# Substitutions in a minibinder against a bulb-type lectin domain

The target was a bulb-type lectin domain-containing protein from Polyangiaceae.

Target sequence: MRQTLCFAIAAAGLMSFASIAEAKDRLGPDEVLNKGDSLTSNNGVYSLVCQQDGNLVLYIKGGSRALWASRTDGKAITGCIMQGDGNLVLYAYSGRAVWATGTHGHPGAYLVVQDDGNVVIYSLEGKALWATGTHH

Starting binder sequence: QKKKKLEKELRKEEKESRKKKKEALKFLKKNGFSEEFIRSFKKMGHDKIPFFALLNLLTKLISGTPTPPPPGFIFGINPDEYEKLKKLVEKQ

The predicted pose of the binder on its target:
């Protein structure tokens, strides 16, 4: 689903996509996946969820089965950030990096939840820098 | 039971965050960062995830821990201060 019909709440320049949105399959540079939010593959089958319990988890929708996890449940994370340096990081409230892909040094890299079930960080040039390895 | 454990971890992290933020502010002032940048850092607080990335960097710089280059979002906010951070990282 593209832009969610949060449009119903457009008032006086306070238009809010209280949760937009458009089903979003990727995070670009410096984009944030807030706790409780998810990325969903374009075919609607796979969702990567930045969970309230501190875990980053890839699910197959409709089945609730976890295909991959960062295994950071129980950590008090602030959210999941795709940094513009190419690193995907989960920070604690103290600024401690609870988990990271370690892919810094790749300005402009982006994260994609793919229709094949793989989650991949690509460089600007399209090279795979990191993956969950969950493709079919 | 797991909810209680997470709440305890959150309180611990928040206490540590206040301590680290205070030290980071002193560090920024000591190293001649602009008042505008310092104010922006204060406003980021716990309601801005990029704040925690910057707090991580500053904490490492203060402790002398090997530190990766500053996150690119700082350049977009304040290029001059990004270059100051980059130079401090390079001095390690």
């Amino acid at each position: 689903m593209r832009q969610t019909l949060c449009f119903a709440i457009a008032a006086a320049g306070l238009m809010s996509f209280a949760s937009i949105a458009e089903a979003k399959d990727r995070l670009g540079p410096d984009e944030v996946l807030n706790k409780g939010d998810s990325l969903t593959s374009n075919n609607g089958v796979y969702s990567l969820v930045c969970q309230q319990d501190g875990n980053l988890v890839l699910y197959i929708k409709g089945g609730s089965r976890a295909l991959w996890a960062s295994r950071t449940d129980g950590k008090a994370i602030t959210g999941c950030i795709m940094q513009g340096d190419g690193n995907l990081v989960l920070y604690a409230y103290s600024g401690r990096a609870v988990w990271a892909t370690g892919t810094h040094g790749h300005p402009g890299a982006y994260l994609v939840v793919q229709d094949d079930g793989n989650v991949v960080i690509y460089s600007l040039e399209g090279k795979a820098l990191w993956a969950t390895g969950t493709h079919h | 039971q797991k909810k209680k454990k997470l709440e305890k971890e959150l309180r611990k992290e928040e206490k540590e965050s206040r301590k680290k933020k205070k030290e980071a502010l002193k560090f920024l002032k000591k190293n001649g960062f602009s008042e505008e940048f310092i104010r922006s850092f204060k406003k980021m607080g716990h309601d801005k995830i990029p704040f925690f990335a910057l707090l991580n960097l500053l904490t490492k710089l203060i402790s002398g821990t090997p530190t990766p280059p500053p996150p690119g979002f700082i350049f977009g906010i304040n290029p001059d201060e990004y270059e100051k951070l980059k130079k401090l990282v390079e001095k390690q």

All structures and effects on binding were computed predictions rather than measurements.

## Round 1: Phe52Asn

Phe52, in helix 3 of the binder, lay against target Thr78, Tyr91 and Tyr93. Phe52Asn was predicted to make the design bind better than the starting sequence, and the variant became the reference for further substitutions.

Asn52 kept those neighbours and added hydrogen bonds to Thr78 and the Tyr93 backbone. Either the new polar contacts or relief from a bulky ring could have helped.

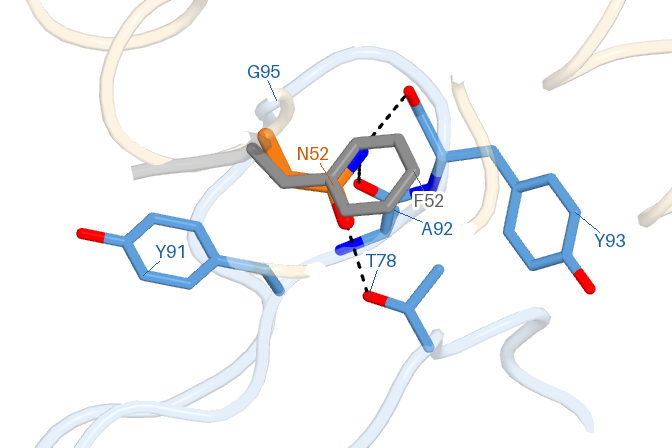
Phe52Asn, with the old side chain gray, the new one orange, and target Thr78, Tyr91, Ala92, Tyr93 and Gly95 blue. Only one of the repeated predictions is pictured each time, with dashes for its possible hydrogen bonds; a bond that most other predictions lack is treated as absent in the text.

## Round 2: Lys48Ser/Pro50Leu

Lys48, in a binder loop, only grazed target Thr78, and Pro50 in helix 3 had no lasting contact. By the model's reckoning, the variant was a stronger binder than the reference, and both substitutions were kept.

Ser48 still grazed Thr78, Leu50 brushed target Val32 and Ile81, and the backbone of binder Gly72 gained a hydrogen bond to target Asp30. Leucine may have suited that nonpolar patch, but neither substitution could be credited alone.

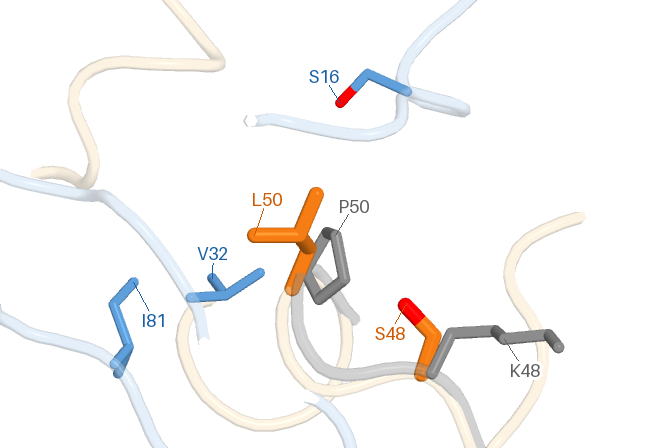
Lys48Ser/Pro50Leu, with the old binder laid onto the new pose, near target Ser16, Val32 and Ile81.

## Round 3: Glu13Thr/Ile49Leu

Glu13 in helix 1 formed a salt bridge with target Arg96 and hydrogen bonds with Ser94. Binder Ile49 in helix 3 rested on target Val32, Gly79, Cys80, Ile81 and Tyr91. The binder bearing Glu13Thr/Ile49Leu was predicted to engage the target far less tightly than the reference did, and was discarded.

It could not be placed reliably on the target. Short, uncharged threonine cannot replace a salt bridge, but leucine's different branching may also have contributed.

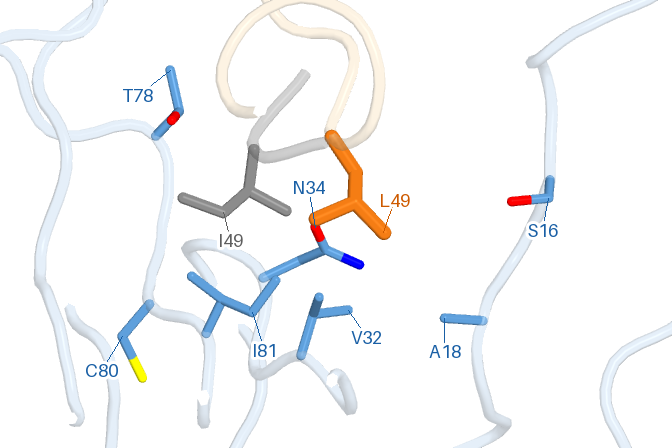
Ile49Leu, with the variant laid onto the earlier pose, near target residues including Val32, Thr78, Cys80 and Ile81.

## Round 4: Ser17Met

Ser17 in helix 1 hydrogen-bonded to the backbone of target Tyr93 and touched Ser94. For Ser17Met, computed binding was lower, so serine stayed.

Methionine touched both target residues but lost the hydrogen bond. Packing by a longer side chain probably could not compensate for the missing hydroxyl.

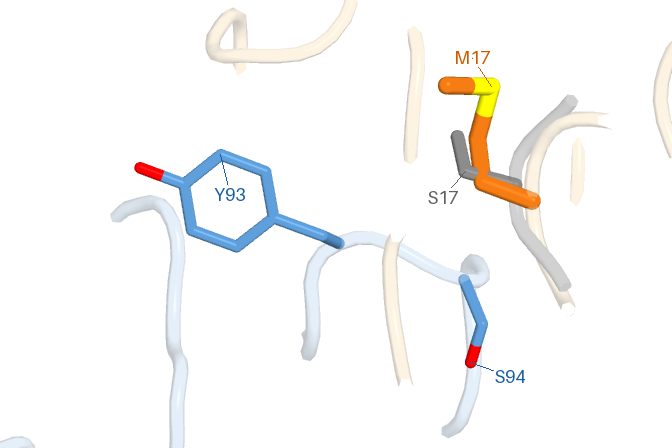
Ser17Met beside target Tyr93 and Ser94.

## Round 5: Phe41Tyr

Phe41 in binder helix 2 had no persistent contact with the target. With Phe41Tyr, the modelled association seemed to deteriorate, and the reference stood.

Tyrosine made no lasting contact either, although binder Glu13 shifted its packing from target Ala92 to Tyr93. The added hydroxyl may have disturbed the binder's own packing; direct contacts offered no explanation.

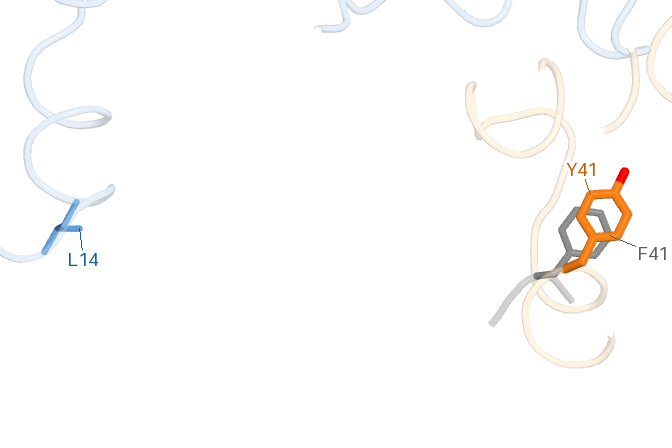
Phe41Tyr with target Leu14.

## Round 6: Phe37Glu

Phe37, also in helix 2, likewise lacked a stable target partner. Phe37Glu made the design bind worse in the prediction and was dropped.

Glu37 found no partner, while binder Asn52 moved a hydrogen bond from the backbone of target Tyr93 to that of Gly95. Putting a charge in place of a hydrophobic ring may have unsettled the fold behind the interface.

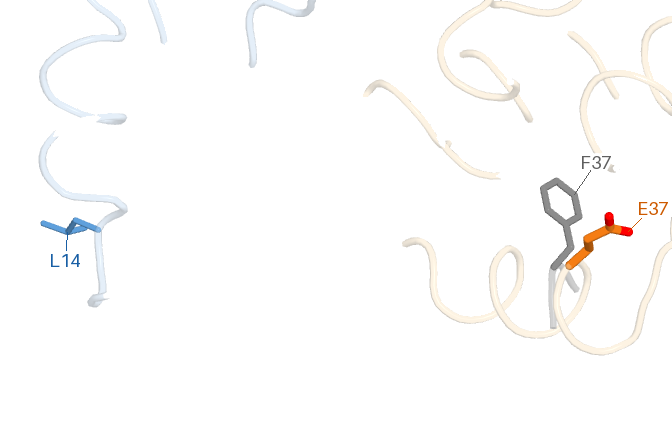
Phe37Glu with target Leu14.

## Round 7: Ile49Val

Binder Ile49 sat on the target strands carrying Val32, Gly79, Cys80, Ile81 and Tyr91. The model rated the Ile49Val variant a stronger binder, and it became the reference.

Valine exchanged Tyr91 for target Thr78 and kept the other contacts, while binder Leu6 reached target Asp53. Valine is beta-branched like isoleucine but one carbon smaller, which may have let the binder settle more closely.

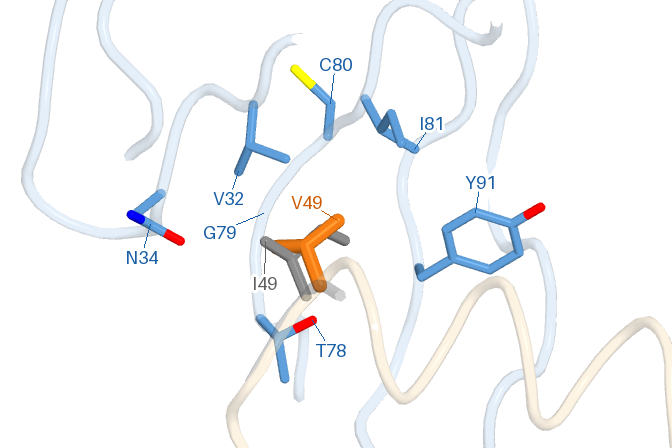
Ile49Val among target Val32, Asn34, Thr78, Gly79, Cys80, Ile81 and Tyr91.

## Round 8: Leu10Met/Glu13Thr

In helix 1, Leu10 lay against target Ala76 and Tyr93, while Glu13 bonded to target Ser94 and Arg96. The binder bearing both substitutions was expected to engage the target far less tightly than the reference did, and neither was kept.

No dependable bound arrangement emerged. Glu13Thr was shared with round 3, making loss of the carboxylate the likeliest cause, although it was never tested alone.

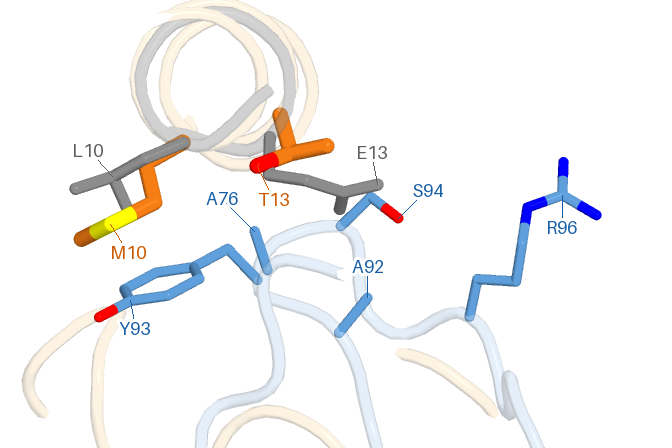
Leu10Met/Glu13Thr with target Ala76, Ala92, Tyr93, Ser94 and Arg96.

## Round 9: Glu16Ile/Phe73Asn

Glu16 in helix 1 touched target Ser94, and Phe73 in helix 4 just reached target Asp30. For this pair, predicted binding was lower, and the reference was retained.

The new residues made much the same contacts, but binder Leu6, Glu13 and Lys20 lost their packing against target Asp53, Ala92 and Ser94, respectively. A shift of helix 1 was plausible, though it could not be assigned to either substitution.

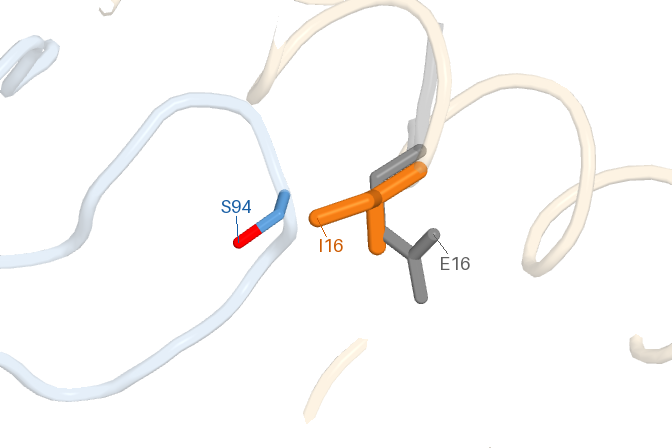
Glu16Ile beside target Ser94.

## Round 10: Ser17Met

In the reference, which now carried Val49, Ser17 still hydrogen-bonded to the backbone of target Tyr93. With Ser17Met, the predicted association deteriorated sharply, and serine again stayed.

The hydrogen bond disappeared as before, and this time binder Lys20 and Leu55 also lost their packing against target Ser94. The larger side chain may have held that target loop away.

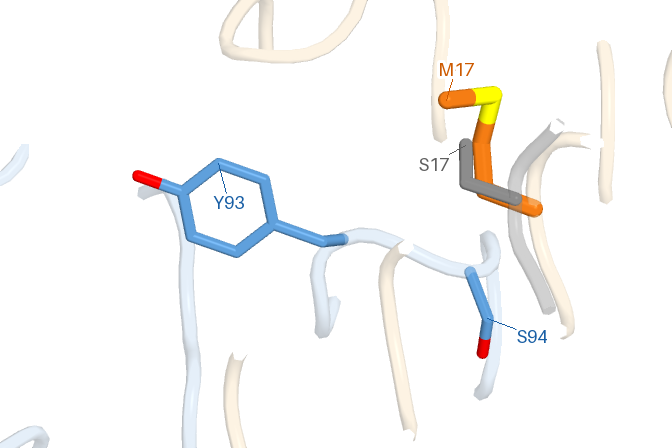
Ser17Met with target Tyr93 and Ser94.

## Round 11: Leu10Ile/Asn52Ala

Binder Leu10 touched target Ala76 and Tyr93. Binder Asn52 by now hydrogen-bonded to target Thr78 and the Ala92 backbone, and lay against Tyr91, Tyr93 and Gly95. Leu10Ile/Asn52Ala made about no difference to predicted binding and was not adopted.

Ile10 preserved leucine's contacts, whereas Ala52 retained only Tyr91. The backbone of binder His46 gained a hydrogen bond to target Thr78. Unless this or Ile10 compensated, asparagine's hydrogen bonds were dispensable, suggesting that round 1 owed much to removing bulk.

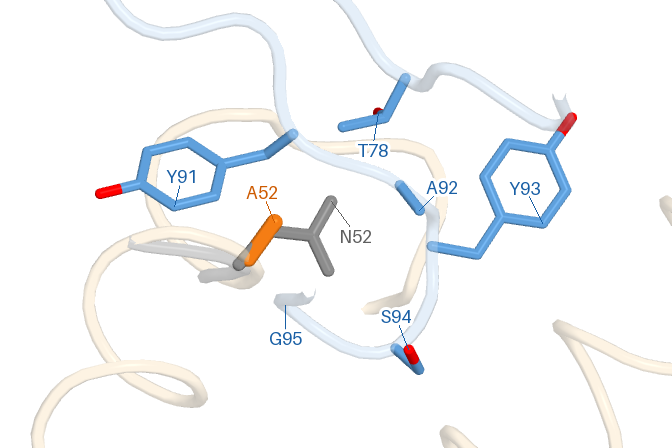
Asn52Ala with target Thr78 and the stretch from Tyr91 to Gly95.

## Round 12: Asp47Gly

Asp47, in the binder loop before helix 3, leaned on target Tyr93. By the model's reckoning, the Asp47Gly variant was a weaker binder than the reference, so aspartate remained.

Glycine only skimmed target Thr78 and Tyr93. Removing the side chain probably cost packing against the tyrosine and may have loosened the loop.

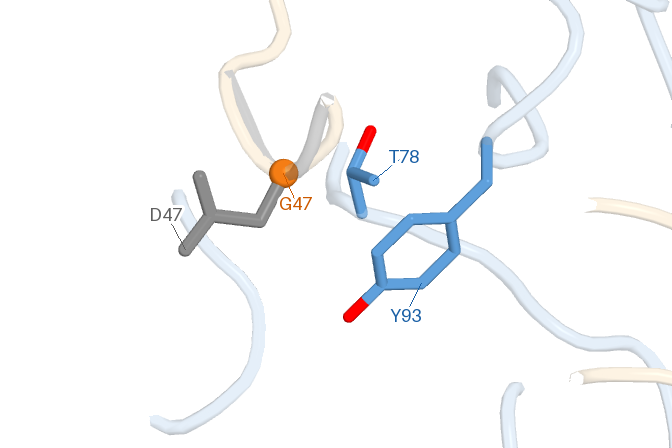
Asp47Gly near target Thr78 and Tyr93.

## Round 13: Leu50Phe

Leu50 in helix 3 rested on target Val32. The binder bearing Leu50Phe engaged the target less tightly in the model than the reference did, and was set aside.

The ring reached both Val32 and Ile81, but binder Leu6 and Glu13 lost contact with target Asp53 and Ala92, respectively. Extra local packing may have come at the expense of the fit along helix 1.

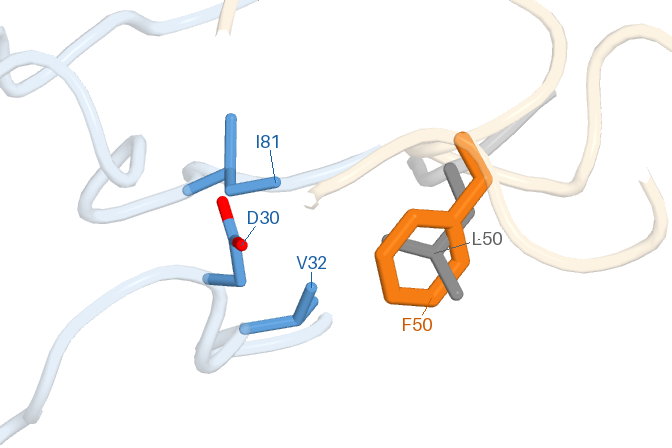
Leu50Phe near target Asp30, Val32 and Ile81.

## Round 14: Asn56Phe

Asn56 in helix 3 touched target Tyr91 and hydrogen-bonded to the Gly95 backbone. For Asn56Phe, computed binding was lower, and asparagine was kept.

Phenylalanine covered target Tyr91, Gly95 and Ala97 but could not supply the hydrogen bond. A polar partner for that backbone apparently mattered more than broader nonpolar contact.

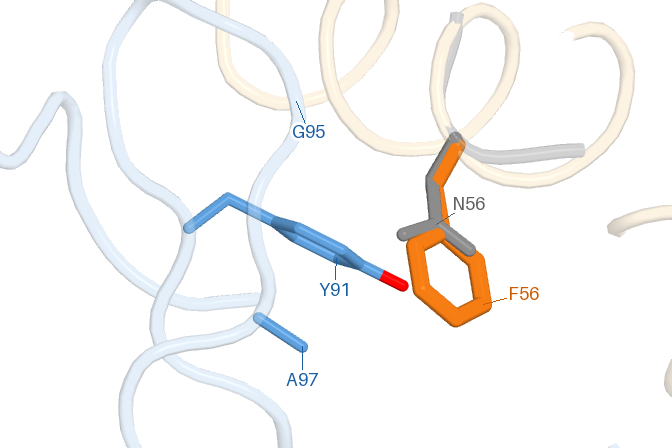
Asn56Phe beside target Tyr91, Gly95 and Ala97.

## Round 15: Ser48Leu

Ser48, in the loop before helix 3, made only glancing contact with target Thr78. With Ser48Leu, the modelled association seemed to deteriorate greatly, and the reference stood.

Leucine had no lasting target contact, and binder Leu6 and Lys20 lost packing against target Asp53 and Ser94, respectively. These changes hardly explained so large an effect. Serine often caps the start of a helix, so a structural role was possible.

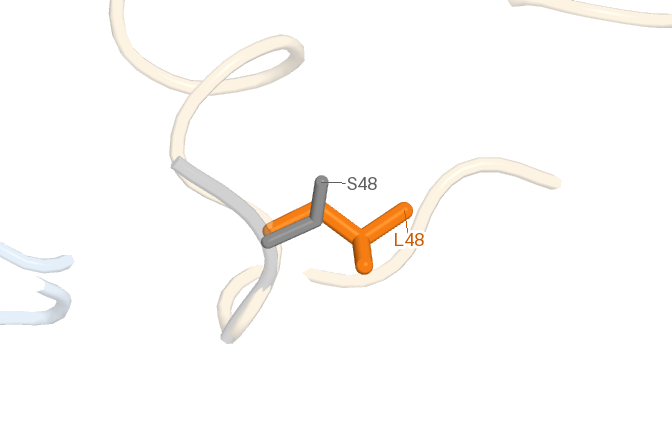
Ser48Leu, with no target residue near enough to be drawn.

## Round 16: Glu9Asn/Gly72Glu

Glu9 in helix 1 touched target Ala76 and formed a salt bridge with Arg96. In helix 4, the Gly72 backbone hydrogen-bonded to target Asp30. Glu9Asn/Gly72Glu was predicted to make the design bind worse and was not kept.

Asn9 bonded to the backbone of target Gly74 instead, and Glu72 barely reached Asp30. The lost salt bridge, the lost hydrogen bond or repulsion between Glu72 and Asp30 could each have contributed.

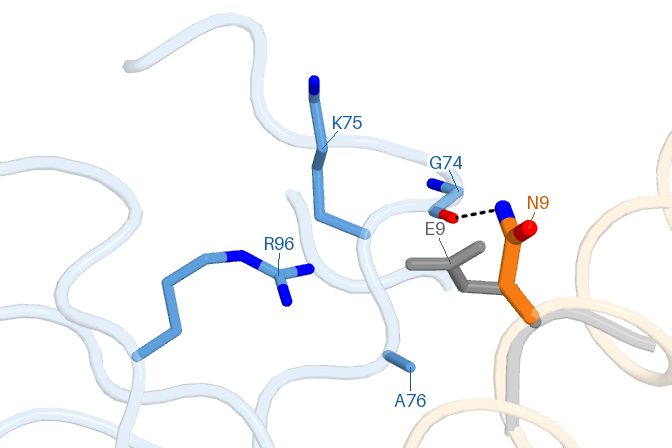
Glu9Asn with target Gly74, Lys75, Ala76 and Arg96.

## The final design and what the target favored

The best design was the reference from round 7, carrying Lys48Ser/Ile49Val/Pro50Leu/Phe52Asn. It was predicted to bind far better than the start, with a confidently modelled interface.

Final binder sequence: QKKKKLEKELRKEEKESRKKKKEALKFLKKNGFSEEFIRSFKKMGHDSVLFNALLNLLTKLISGTPTPPPPGFIFGINPDEYEKLKKLVEKQ

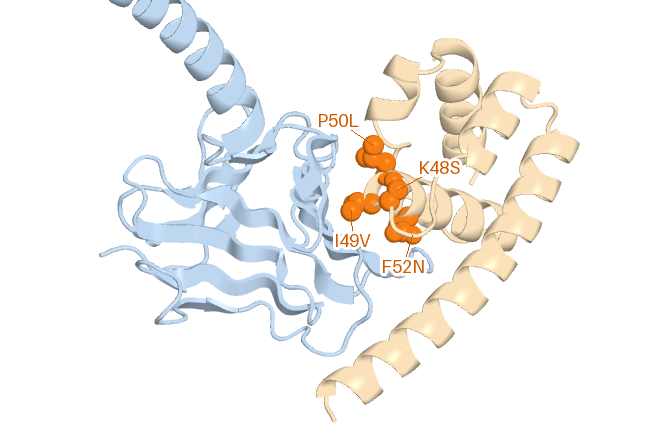
The final complex, with the target pale blue, the binder pale orange and side chains that differ from the start as orange spheres.

The predictions favored polar partners for the target loop from Tyr93 to Arg96: glutamate at binder position 13 and possibly 9, serine at 17 and asparagine at 56. Against the target strands around Val32 and Ile81, they favored modest aliphatic side chains, valine at 49 and leucine at 50. Position 52 seemed to need a small residue more than a hydrogen-bonding one, and the nearby binder loop fared best with Asp47 and Ser48.

The predictions argued against added bulk at binder positions 17, 48, 50, 52 and 56, glycine at 47, and more polar replacements for Phe37 and Phe41, even though those rings had no lasting contact with the target.